Side-chain substitutions in a minibinder for a Pseudomonas HEPN domain protein

An exposed β-strand poses an awkward chemical problem. Its backbone offers hydrogen bonds to a partner strand, but water competes for them, and the partner must also accommodate whatever side chains lie alongside. On the Apea-like HEPN domain-containing protein from Pseudomonas, those side chains form a mixture of acidic, basic and nonpolar groups. All structures and binding effects described here were computed, and however reasonable they seem, none was measured.

Target sequence: MTQLSPLPAFPLSEAELEAAVGALIGRLVLLLSRFELNLDLCLGRLAGTGEAALLGPLVEQLTLKAKMDALRAMVARRCADDDACLREFNAWYGRMDRIRARRNAFIHGGWAFNYFSQEVSNLAPGLPGAITRKETRYSLPALEEEVATAEAAAREFGELRRRWGF

Starting binder: GYVKELYLVDDEDTGEEYYTIYVFDDEGKIVPYVPLRRSPEEFEDMSEEEVKERMIELYDEELEKYLEYLQ

Here is the predicted structure of the unmutated complex.
């Protein structure tokens, strides 16, 4: 039933829950795609001006995890004597790595939608032979917060680059 | 046939962890489930295989109760 006033809320149908999850997953995918493009440019700059054109094809073949690991290694060398840089970078790296893993779970897993509880669940497919599979349950506000946190972490990358010059 | 799978749930809103069962049909779709939550602490000293067997028994009992209620 469509709400005619902004104040009362009605439970979402399972189809509406699915659409909301789809929109949130889409936001997450797009923000990580933009982040990966920025990461590619960052890696090219760190590698030096003479090699940027040659490195593009190689960097584009790396997984996001591999690109992030390459960045960490380069920052560790560039900022070897700067504890503040390393501390801030490593904290951000940990947050971004968790976000990357979460995006993978969202894309590769299944989803369940519960009208009565208004919860949405991410269902891991399970490894062959695994007895117990993993499920993560969210309210829509909790899932929205996960995506907002990811957007903030992606913005932090730019702030780190400006602050520390990489 | 239907496939029953054991899931360990991480509830992001409450921080709670519990076991549940999902049932899948031949197409991989979730068949309407019966609510079932059990704390991992109820299964202390049991193997994962034993937990799954016990949880399936509990699920079948809850399903039977639900079907009787609908009559």
């Amino acid at each position: 039933m469509t709400q005619l006033s902004p104040l009362p809320a009605f439970p979402l149908s399972e189809a509406e829950l699915e659409a909301a999850v789809g929109a949130l997953i889409g936001r997450l995918v797009l923000l990580l795609s933009r982040f990966e493009l920025n990461l590619d440019l960052c890696l090219g700059r760190l590698a030096g001006t003479g090699e940027a054109a040659l490195l593009g094809p190689l960097v584009e073949q790396l997984t996001l995890k591999a690109k992030m690991d390459a960045l960490r290694a380069m920052v560790a060398r560039r900022c070897a004597d700067d504890d503040a840089c390393l501390r801030e970078f490593n904290a951000w790296y940990g947050r971004m790595d968790r976000i990357r893993a979460r995006r993978n779970a969202f894309i590769h897993g299944g989803w369940a939608f519960n009208y009565f509880s208004q919860e949405v669940s991410n269902l891991a497919p399970g490894l062959p032979g695994a007895i117990t599979r993993k499920e993560t349950r969210y309210s829509l506000p909790a899932l929205e917060e996960e995506v907002a946190t990811a957007e903030a972490a992606a913005r932090e990358f730019g702030e780190l680059r400006r602050r520390w010059g990489f | 046939g239907y496939v029953k799978e054991l899931y360990l749930v991480d509830d992001e809103d409450t921080g709670e962890e519990y076991y549940t069962i999902y049932v899948f049909d031949d197409e991989g779709k979730i068949v309407p489930y019966v609510p079932l939550r059990r704390s991992p602490e109820e299964f202390e000293d049991m193997s994962e295989e034993e937990v799954k067997e016990r949880m399936i028994e509990l699920y079948d009992e809850e399903l039977e109760k639900y079907l009787e209620y609908l009559q």

The binder had 71 residues, so any higher residue number belongs to the target. Its first strand paired with the target backbone from Arg133 to Arg137, while its helix rested against Ile131. All substitutions were in the binder, and each mutant was compared with the reference, the best design up to that point.

1. Val9Leu with Glu12Ala was expected to hurt binding. Val9 had lain against Glu135 and Arg137, and Glu12 against Thr136 and Tyr138. No reliable complex was obtained, but leucine favors strands less than valine does, and alanine offers little surface for packing. These costs may have outweighed removing an acid from near Glu146.

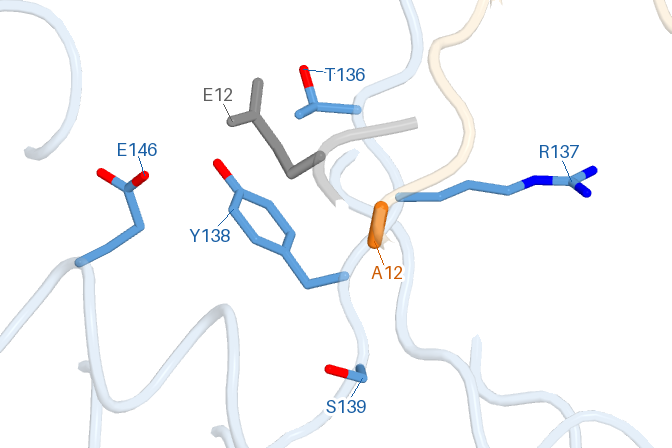
Glu12Ala, overlaid on the earlier complex near Thr136, Tyr138 and Glu146, with the old side chain gray, the new one orange and target residues blue. Here and below, any dashes link polar atoms that lie close in one sampled model; the text counts only contacts that most of the models share.

2. With Glu5Asp and Leu6Ser, the modelled interaction became much weaker. Glu5 had formed a salt bridge with Arg133, and Leu6 had packed against Thr132. The mutant could not be placed with confidence, though the shorter acid may have fallen short of the arginine, and serine would supply little nonpolar surface.

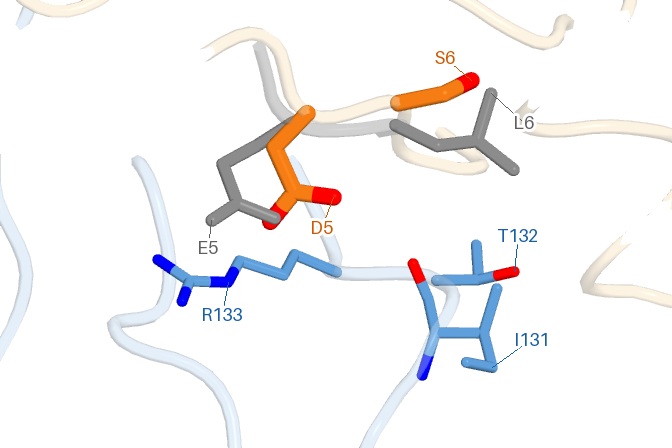
Leu6Ser and Glu5Asp, overlaid on the earlier complex beside Ile131, Thr132 and Arg133.

3. The combination of Glu5Arg, Tyr22Leu and Arg37Lys was far inferior by the score, and its binding geometry was uncertain. Arginine at position 5 would face the like charge of Arg133, leucine could not keep the hydrogen bond from Tyr22 to Glu135, and lysine retained a positive charge near Arg137. Their separate effects could not be distinguished.

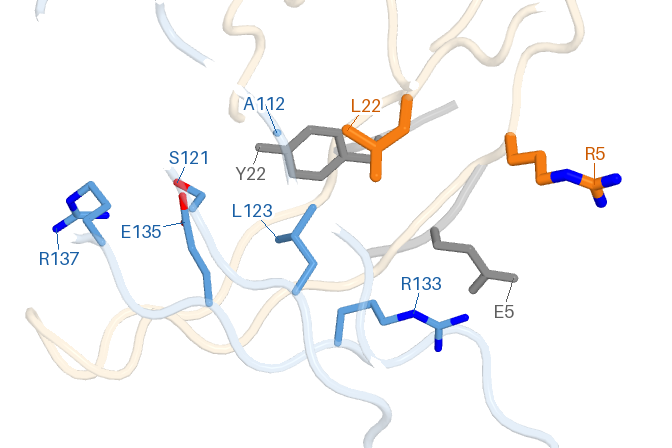
Tyr22Leu and Glu5Arg with target residues Leu123, Arg133, Glu135 and Arg137.

4. Glu5Tyr and Tyr7Trp were together expected to hurt considerably. The first removed the charge paired with Arg133, and the second enlarged a ring already lodged among Leu123, Arg133, Lys134 and Glu135. Crowding was a possible cause, but there was no dependable structure to confirm it.

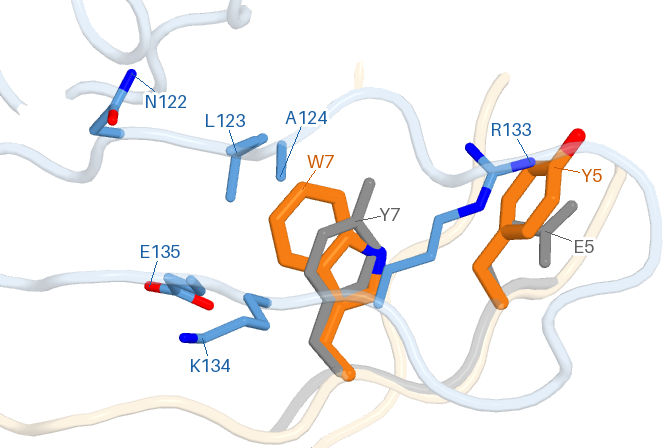
Tyr7Trp and Glu5Tyr, overlaid on the earlier complex near Leu123, Arg133 and Glu135.

5. Tyr7Leu, Tyr22Glu and Arg37Pro greatly weakened the modelled interaction and left no well-defined complex. Both tyrosines had contacted Leu123 and Glu135. Glutamate at position 22 might have repelled Glu135, while proline could have strained the binder's loop.

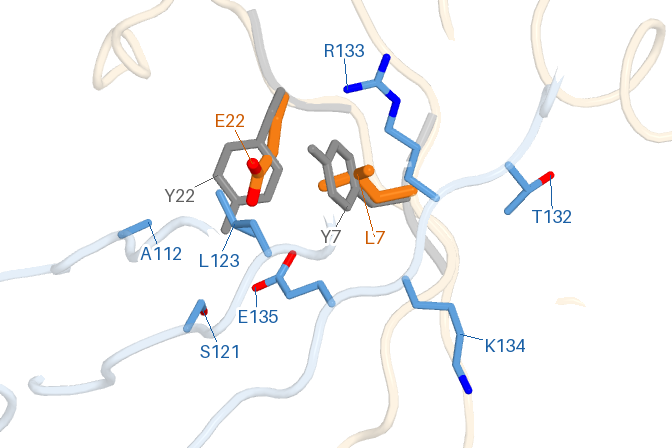
Tyr7Leu and Tyr22Glu, overlaid on the earlier complex near Leu123, Arg133 and Glu135.

6. The mutant carrying Tyr7His, Asp10Leu and Glu12Lys was superior by the score and became the reference. Lys12 kept the packing against Thr136 and Tyr138 and replaced an acid near Glu146 with a salt bridge, although it also lay near the positive Arg102. His7 gained a hydrogen bond to Glu135, and Leu10 preserved the backbone bonds to Glu135 and Arg137. Binder Leu8 now reached Lys134, while Glu5, Tyr18 and Tyr22 each lost some packing. Better polar complementarity was a plausible explanation, but no single substitution could be credited.

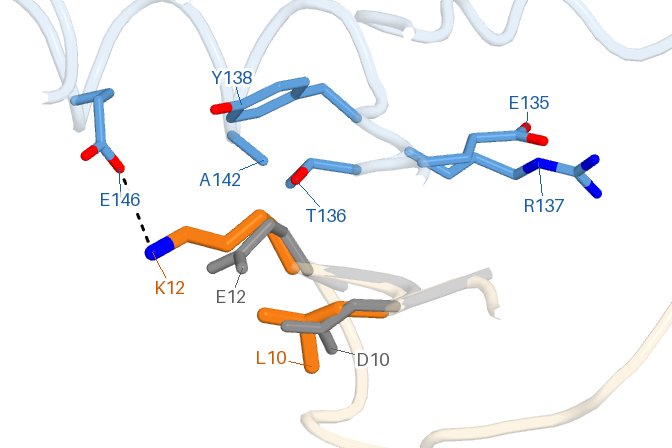
Glu12Lys and Asp10Leu beside Glu135, Thr136, Arg137, Tyr138 and Glu146.

7. Leu8Ile with Tyr18Ala was expected to hurt binding severely. Ile8 kept the backbone bonds and the contact with Lys134, and added one with Thr132. Ala18, however, could not replace the tyrosine's hydrogen bond to Arg137, and binder Tyr22 lost its bond to the same residue. Loss of support for Arg137 seemed the likelier cause.

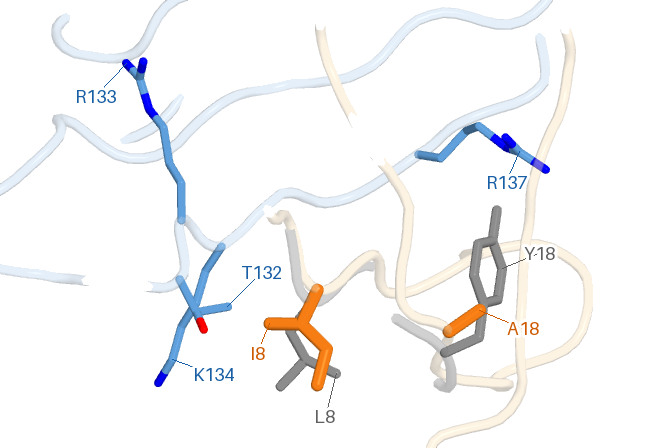
Leu8Ile and Tyr18Ala with Thr132, Arg133, Lys134 and Arg137.

8. Introducing Leu6Tyr and Lys12Phe made the modelled interaction far weaker. Both rings found partners: Tyr6 reached Ile131 as well as Thr132, and Phe12 lay against Thr136, Tyr138 and Glu146. Yet the salt bridge to Glu146 was gone, suggesting that extra packing was a poor exchange for a countercharge.

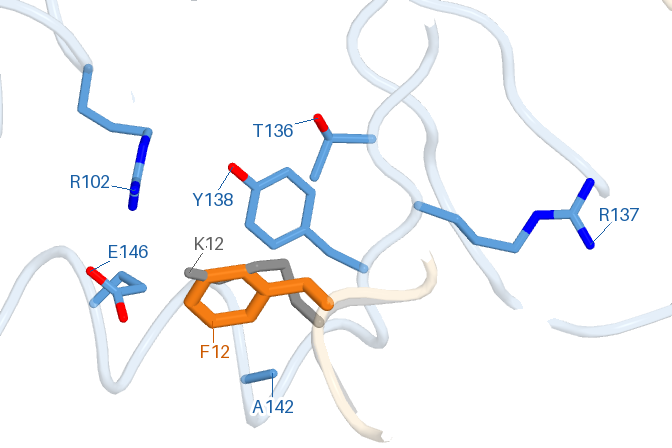
Lys12Phe among Arg102, Thr136, Tyr138 and Glu146.

9. Val9Lys with Glu48His proved markedly inferior by the score. Val9 had contacted Glu135, and Glu48 had contacted Ile131. Lysine might have paired with Glu135, but it also replaced a good strand former with a flexible cation near Arg137. Without a trustworthy complex, the cause remained open.

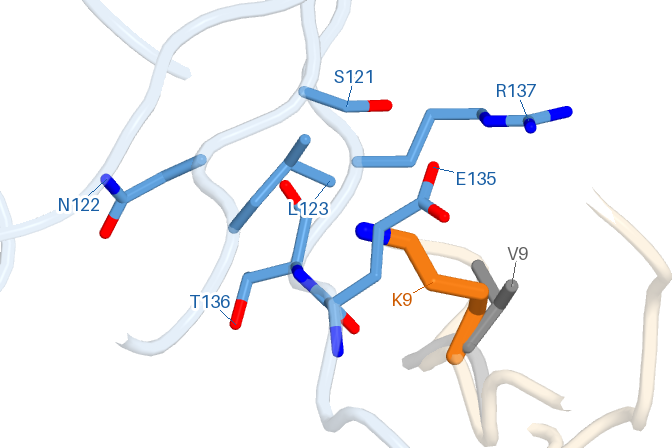
Val9Lys, overlaid on the earlier complex near Leu123, Glu135 and Arg137.

10. Lys12Pro, Asp13Thr and Ile30Gln weakened the modelled interaction. Pro12 still touched Thr136 and Tyr138, but lost the Glu146 salt bridge and, having no amide hydrogen, the backbone bond to Arg137. Thr13 gave up the aspartate's hydrogen bonds to Ser139, and Gln30 lost a marginal contact with Ala112. The binder's loop had probably lost its polar anchors.

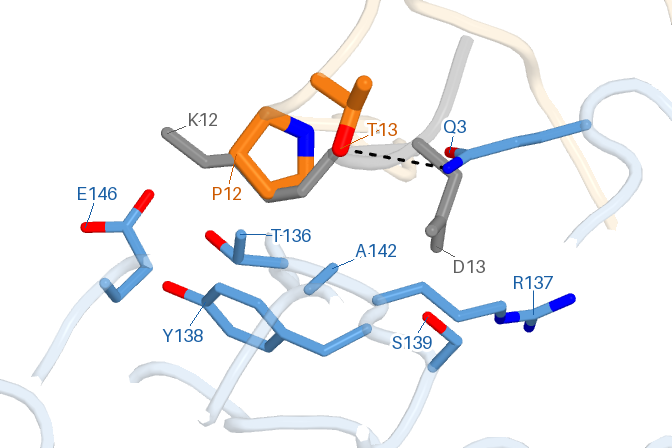
Lys12Pro and Asp13Thr near Arg137, Tyr138, Ser139 and Glu146.

11. Glu5Asp paired with Arg37Asp was expected to hurt. Asp37 turned a like-charge approach to Arg137 into a salt bridge, and binder Lys29 gained one with target Glu14. Against this, Asp5 no longer reached Arg133, His7 left Leu123, and Tyr18 lost its hydrogen bond to Arg137. The new ion pairs apparently did not repay those losses.

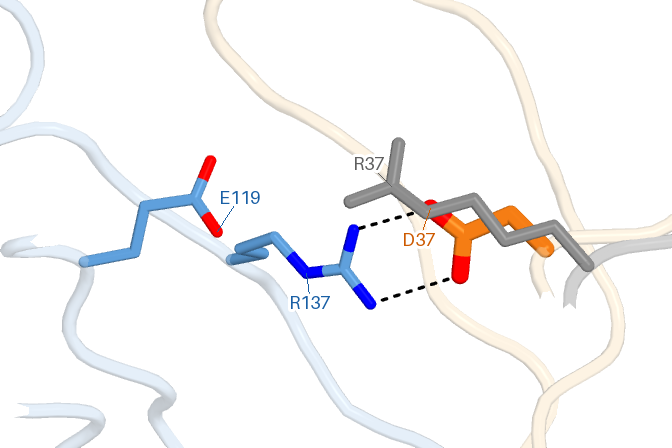
Arg37Asp with Glu119 and Arg137.

12. Glu5Gln and Lys52Met left the modelled interaction essentially unchanged, and the reference was kept. Met52 packed against Ile131 as the lysine had, while Gln5 lost the Arg133 salt bridge and His7 left Leu123. That bridge therefore seemed dispensable, unless methionine had compensated for it.

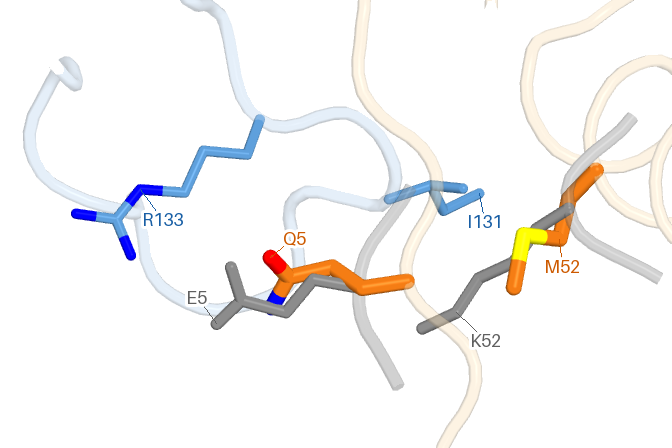
Lys52Met and Glu5Gln beside Ile131 and Arg133.

13. By the score, Glu5Gly with Tyr18Asp was greatly inferior. Gly5 lost the bridge to Arg133, whereas Asp18 exchanged a hydrogen bond to Arg137 for a salt bridge. The binder shifted, gaining further ion pairs but losing the packing of Leu6 on Thr132 and Asp13 on Ser139, along with the bond from Tyr22 to Arg137. Glycine may have loosened the strand, or the short aspartate may have pulled the interface out of alignment.

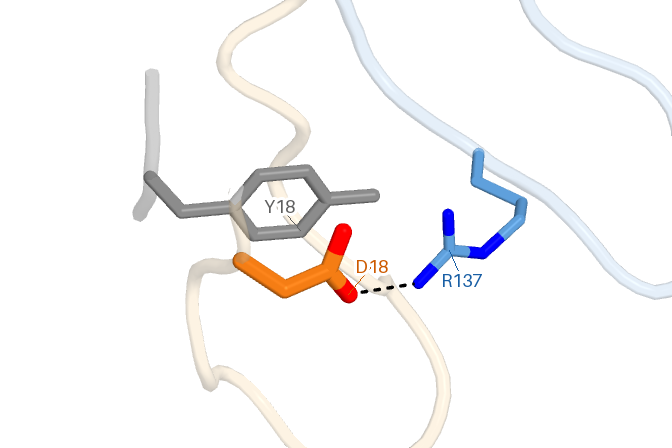
Tyr18Asp beside Arg137.

14. Leu8Trp and Glu48Tyr were expected to hurt substantially. Leu8 had sat in the middle of the paired strand against Lys134, and Glu48 against Ile131. Two large rings may have overfilled this region, although the prediction gave no clear arrangement of the chains.

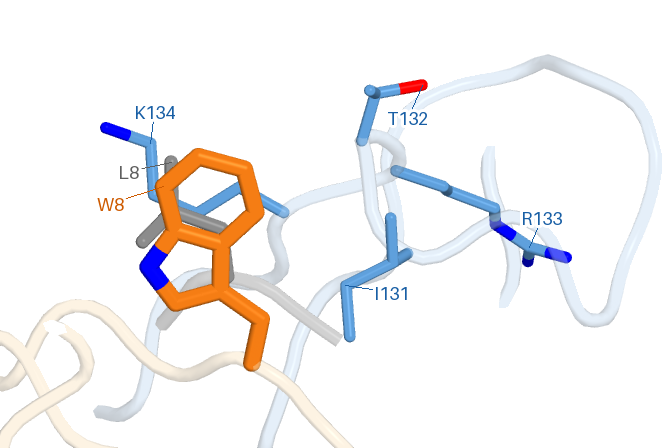
Leu8Trp near Ile131, Thr132, Arg133 and Lys134.

15. The modelled interaction grew stronger with Tyr22Leu and Pro32Leu, and this mutant became the reference. Leu22 gave up the tyrosine's hydrogen bonds to Glu135 and Arg137 and only grazed them, and His7 left Leu123. Position 32 made no lasting target contact before or after, but its neighbor Tyr33 gained packing against Asn114. Removing the proline may have let this loop settle against the target. Since Tyr22Leu had also been present in mutant 3, it alone seemed unlikely to explain that earlier loss.

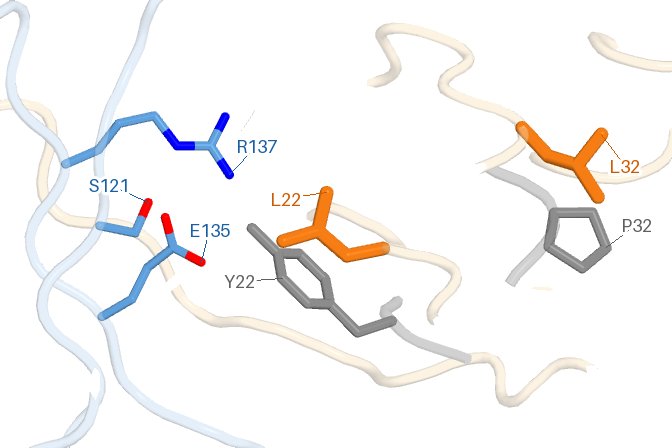
Tyr22Leu and Pro32Leu with Ser121, Glu135 and Arg137.

16. Val3Thr with Tyr69Arg was expected to help, and both were carried into the reference. Neither position had a persistent target contact in either design, so the contacts did not explain the gain. An effect on the binder's own fold was possible.

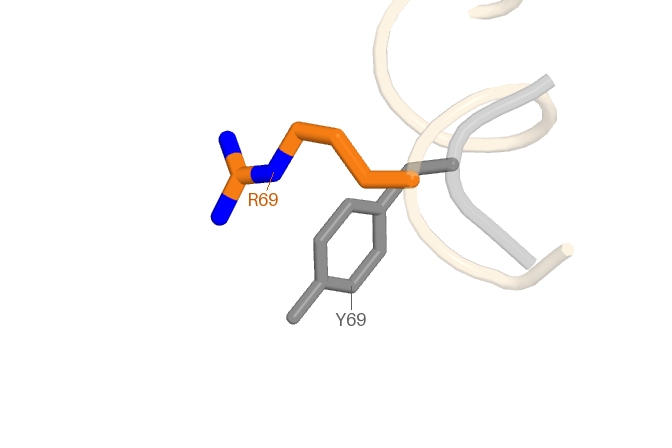
Tyr69Arg, with no target residue near enough to be drawn.

17. Tyr33Asn and Glu48Gln gave a much weaker modelled interaction. Tyr33 had covered Asn114, Phe116 and Ser117, whereas the small asparagine only brushed Arg137. Gln48 scarcely reached Ile131, and binder Leu8 lost contact with Lys134. Packing had thus diminished on both sides of the paired strand, which probably accounted for the result.

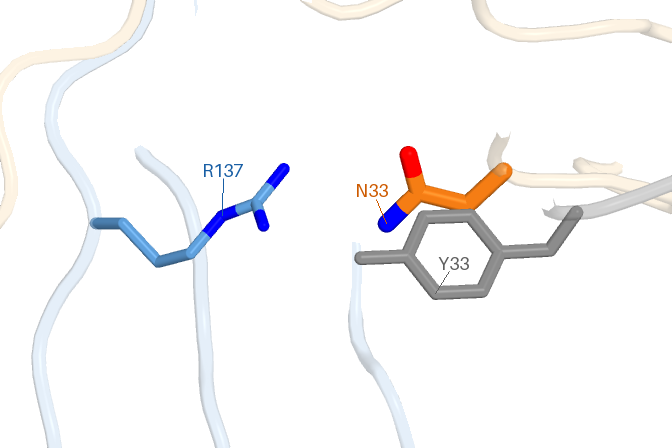
Tyr33Asn near Arg137, with the earlier binder overlaid on the new complex.

18. The pair Tyr19Glu and Tyr33Phe was far inferior by the score, with no credible placement on the target. Phe33 retained the ring that had met Asn114, Phe116 and Ser117, but lacked its hydroxyl. Tyr19 had made only slight contact with Thr132, so glutamate there may instead have disturbed the binder's fold. Neither effect was isolated.

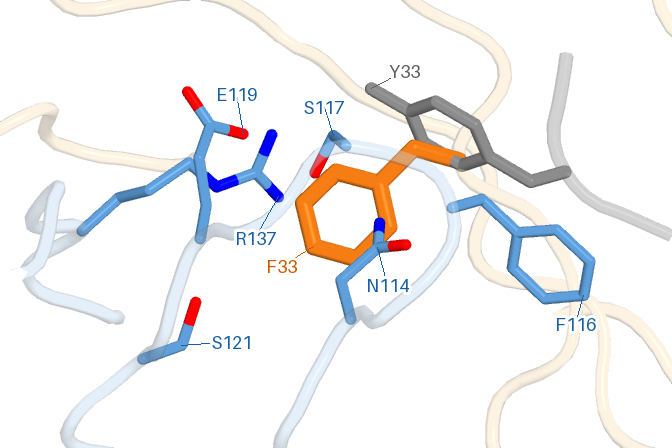
Tyr33Phe, overlaid on the earlier complex near Asn114, Phe116 and Ser117.

Mutant 16 was the best design overall. It combined Val3Thr, Tyr7His, Asp10Leu, Glu12Lys, Tyr22Leu, Pro32Leu and Tyr69Arg, had a confidently modelled interface, and was far superior to the starting binder by the score.

Final binder: GYTKELHLVLDKDTGEEYYTILVFDDEGKIVLYVPLRRSPEEFEDMSEEEVKERMIELYDEELEKYLERLQ

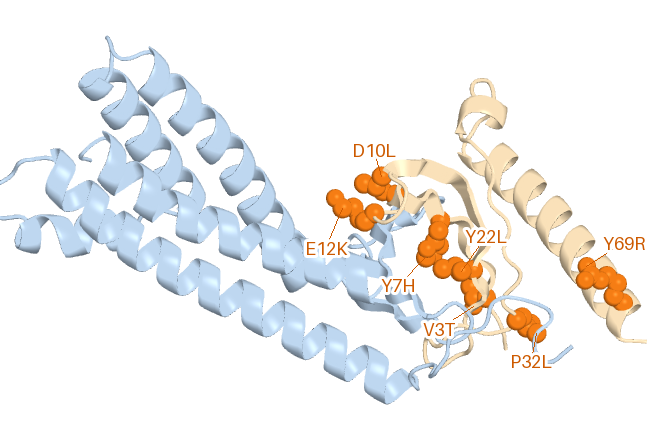
The final complex, with the target pale blue, the binder pale orange and side chains that differ from the start shown as orange spheres.

The predictions favored a binder whose residues 6 to 12 paired with the target backbone at Arg133, Glu135 and Arg137. Along this strand they favored moderately sized nonpolar side chains (Leu6, Leu8 and Val9) and a compact hydrogen-bonding ring, His7, facing Glu135. The following loop was best served by a cation at position 12 for Glu146 and an aspartate at 13 for Ser139. On the flanks, the preferred design had Tyr18 bonded to Arg137, Tyr33 against Asn114, Phe116 and Ser117, and the long side chains of Glu48, Glu49 and Lys52 against Ile131.

The predictions disfavored larger aromatics at positions 6 to 8, proline or phenylalanine at 12, replacement of the tyrosines at 18 and 33, and salt bridges gained at the expense of existing contacts. Because every mutant carried several substitutions, these preferences were inferences about combinations rather than established effects of single residues.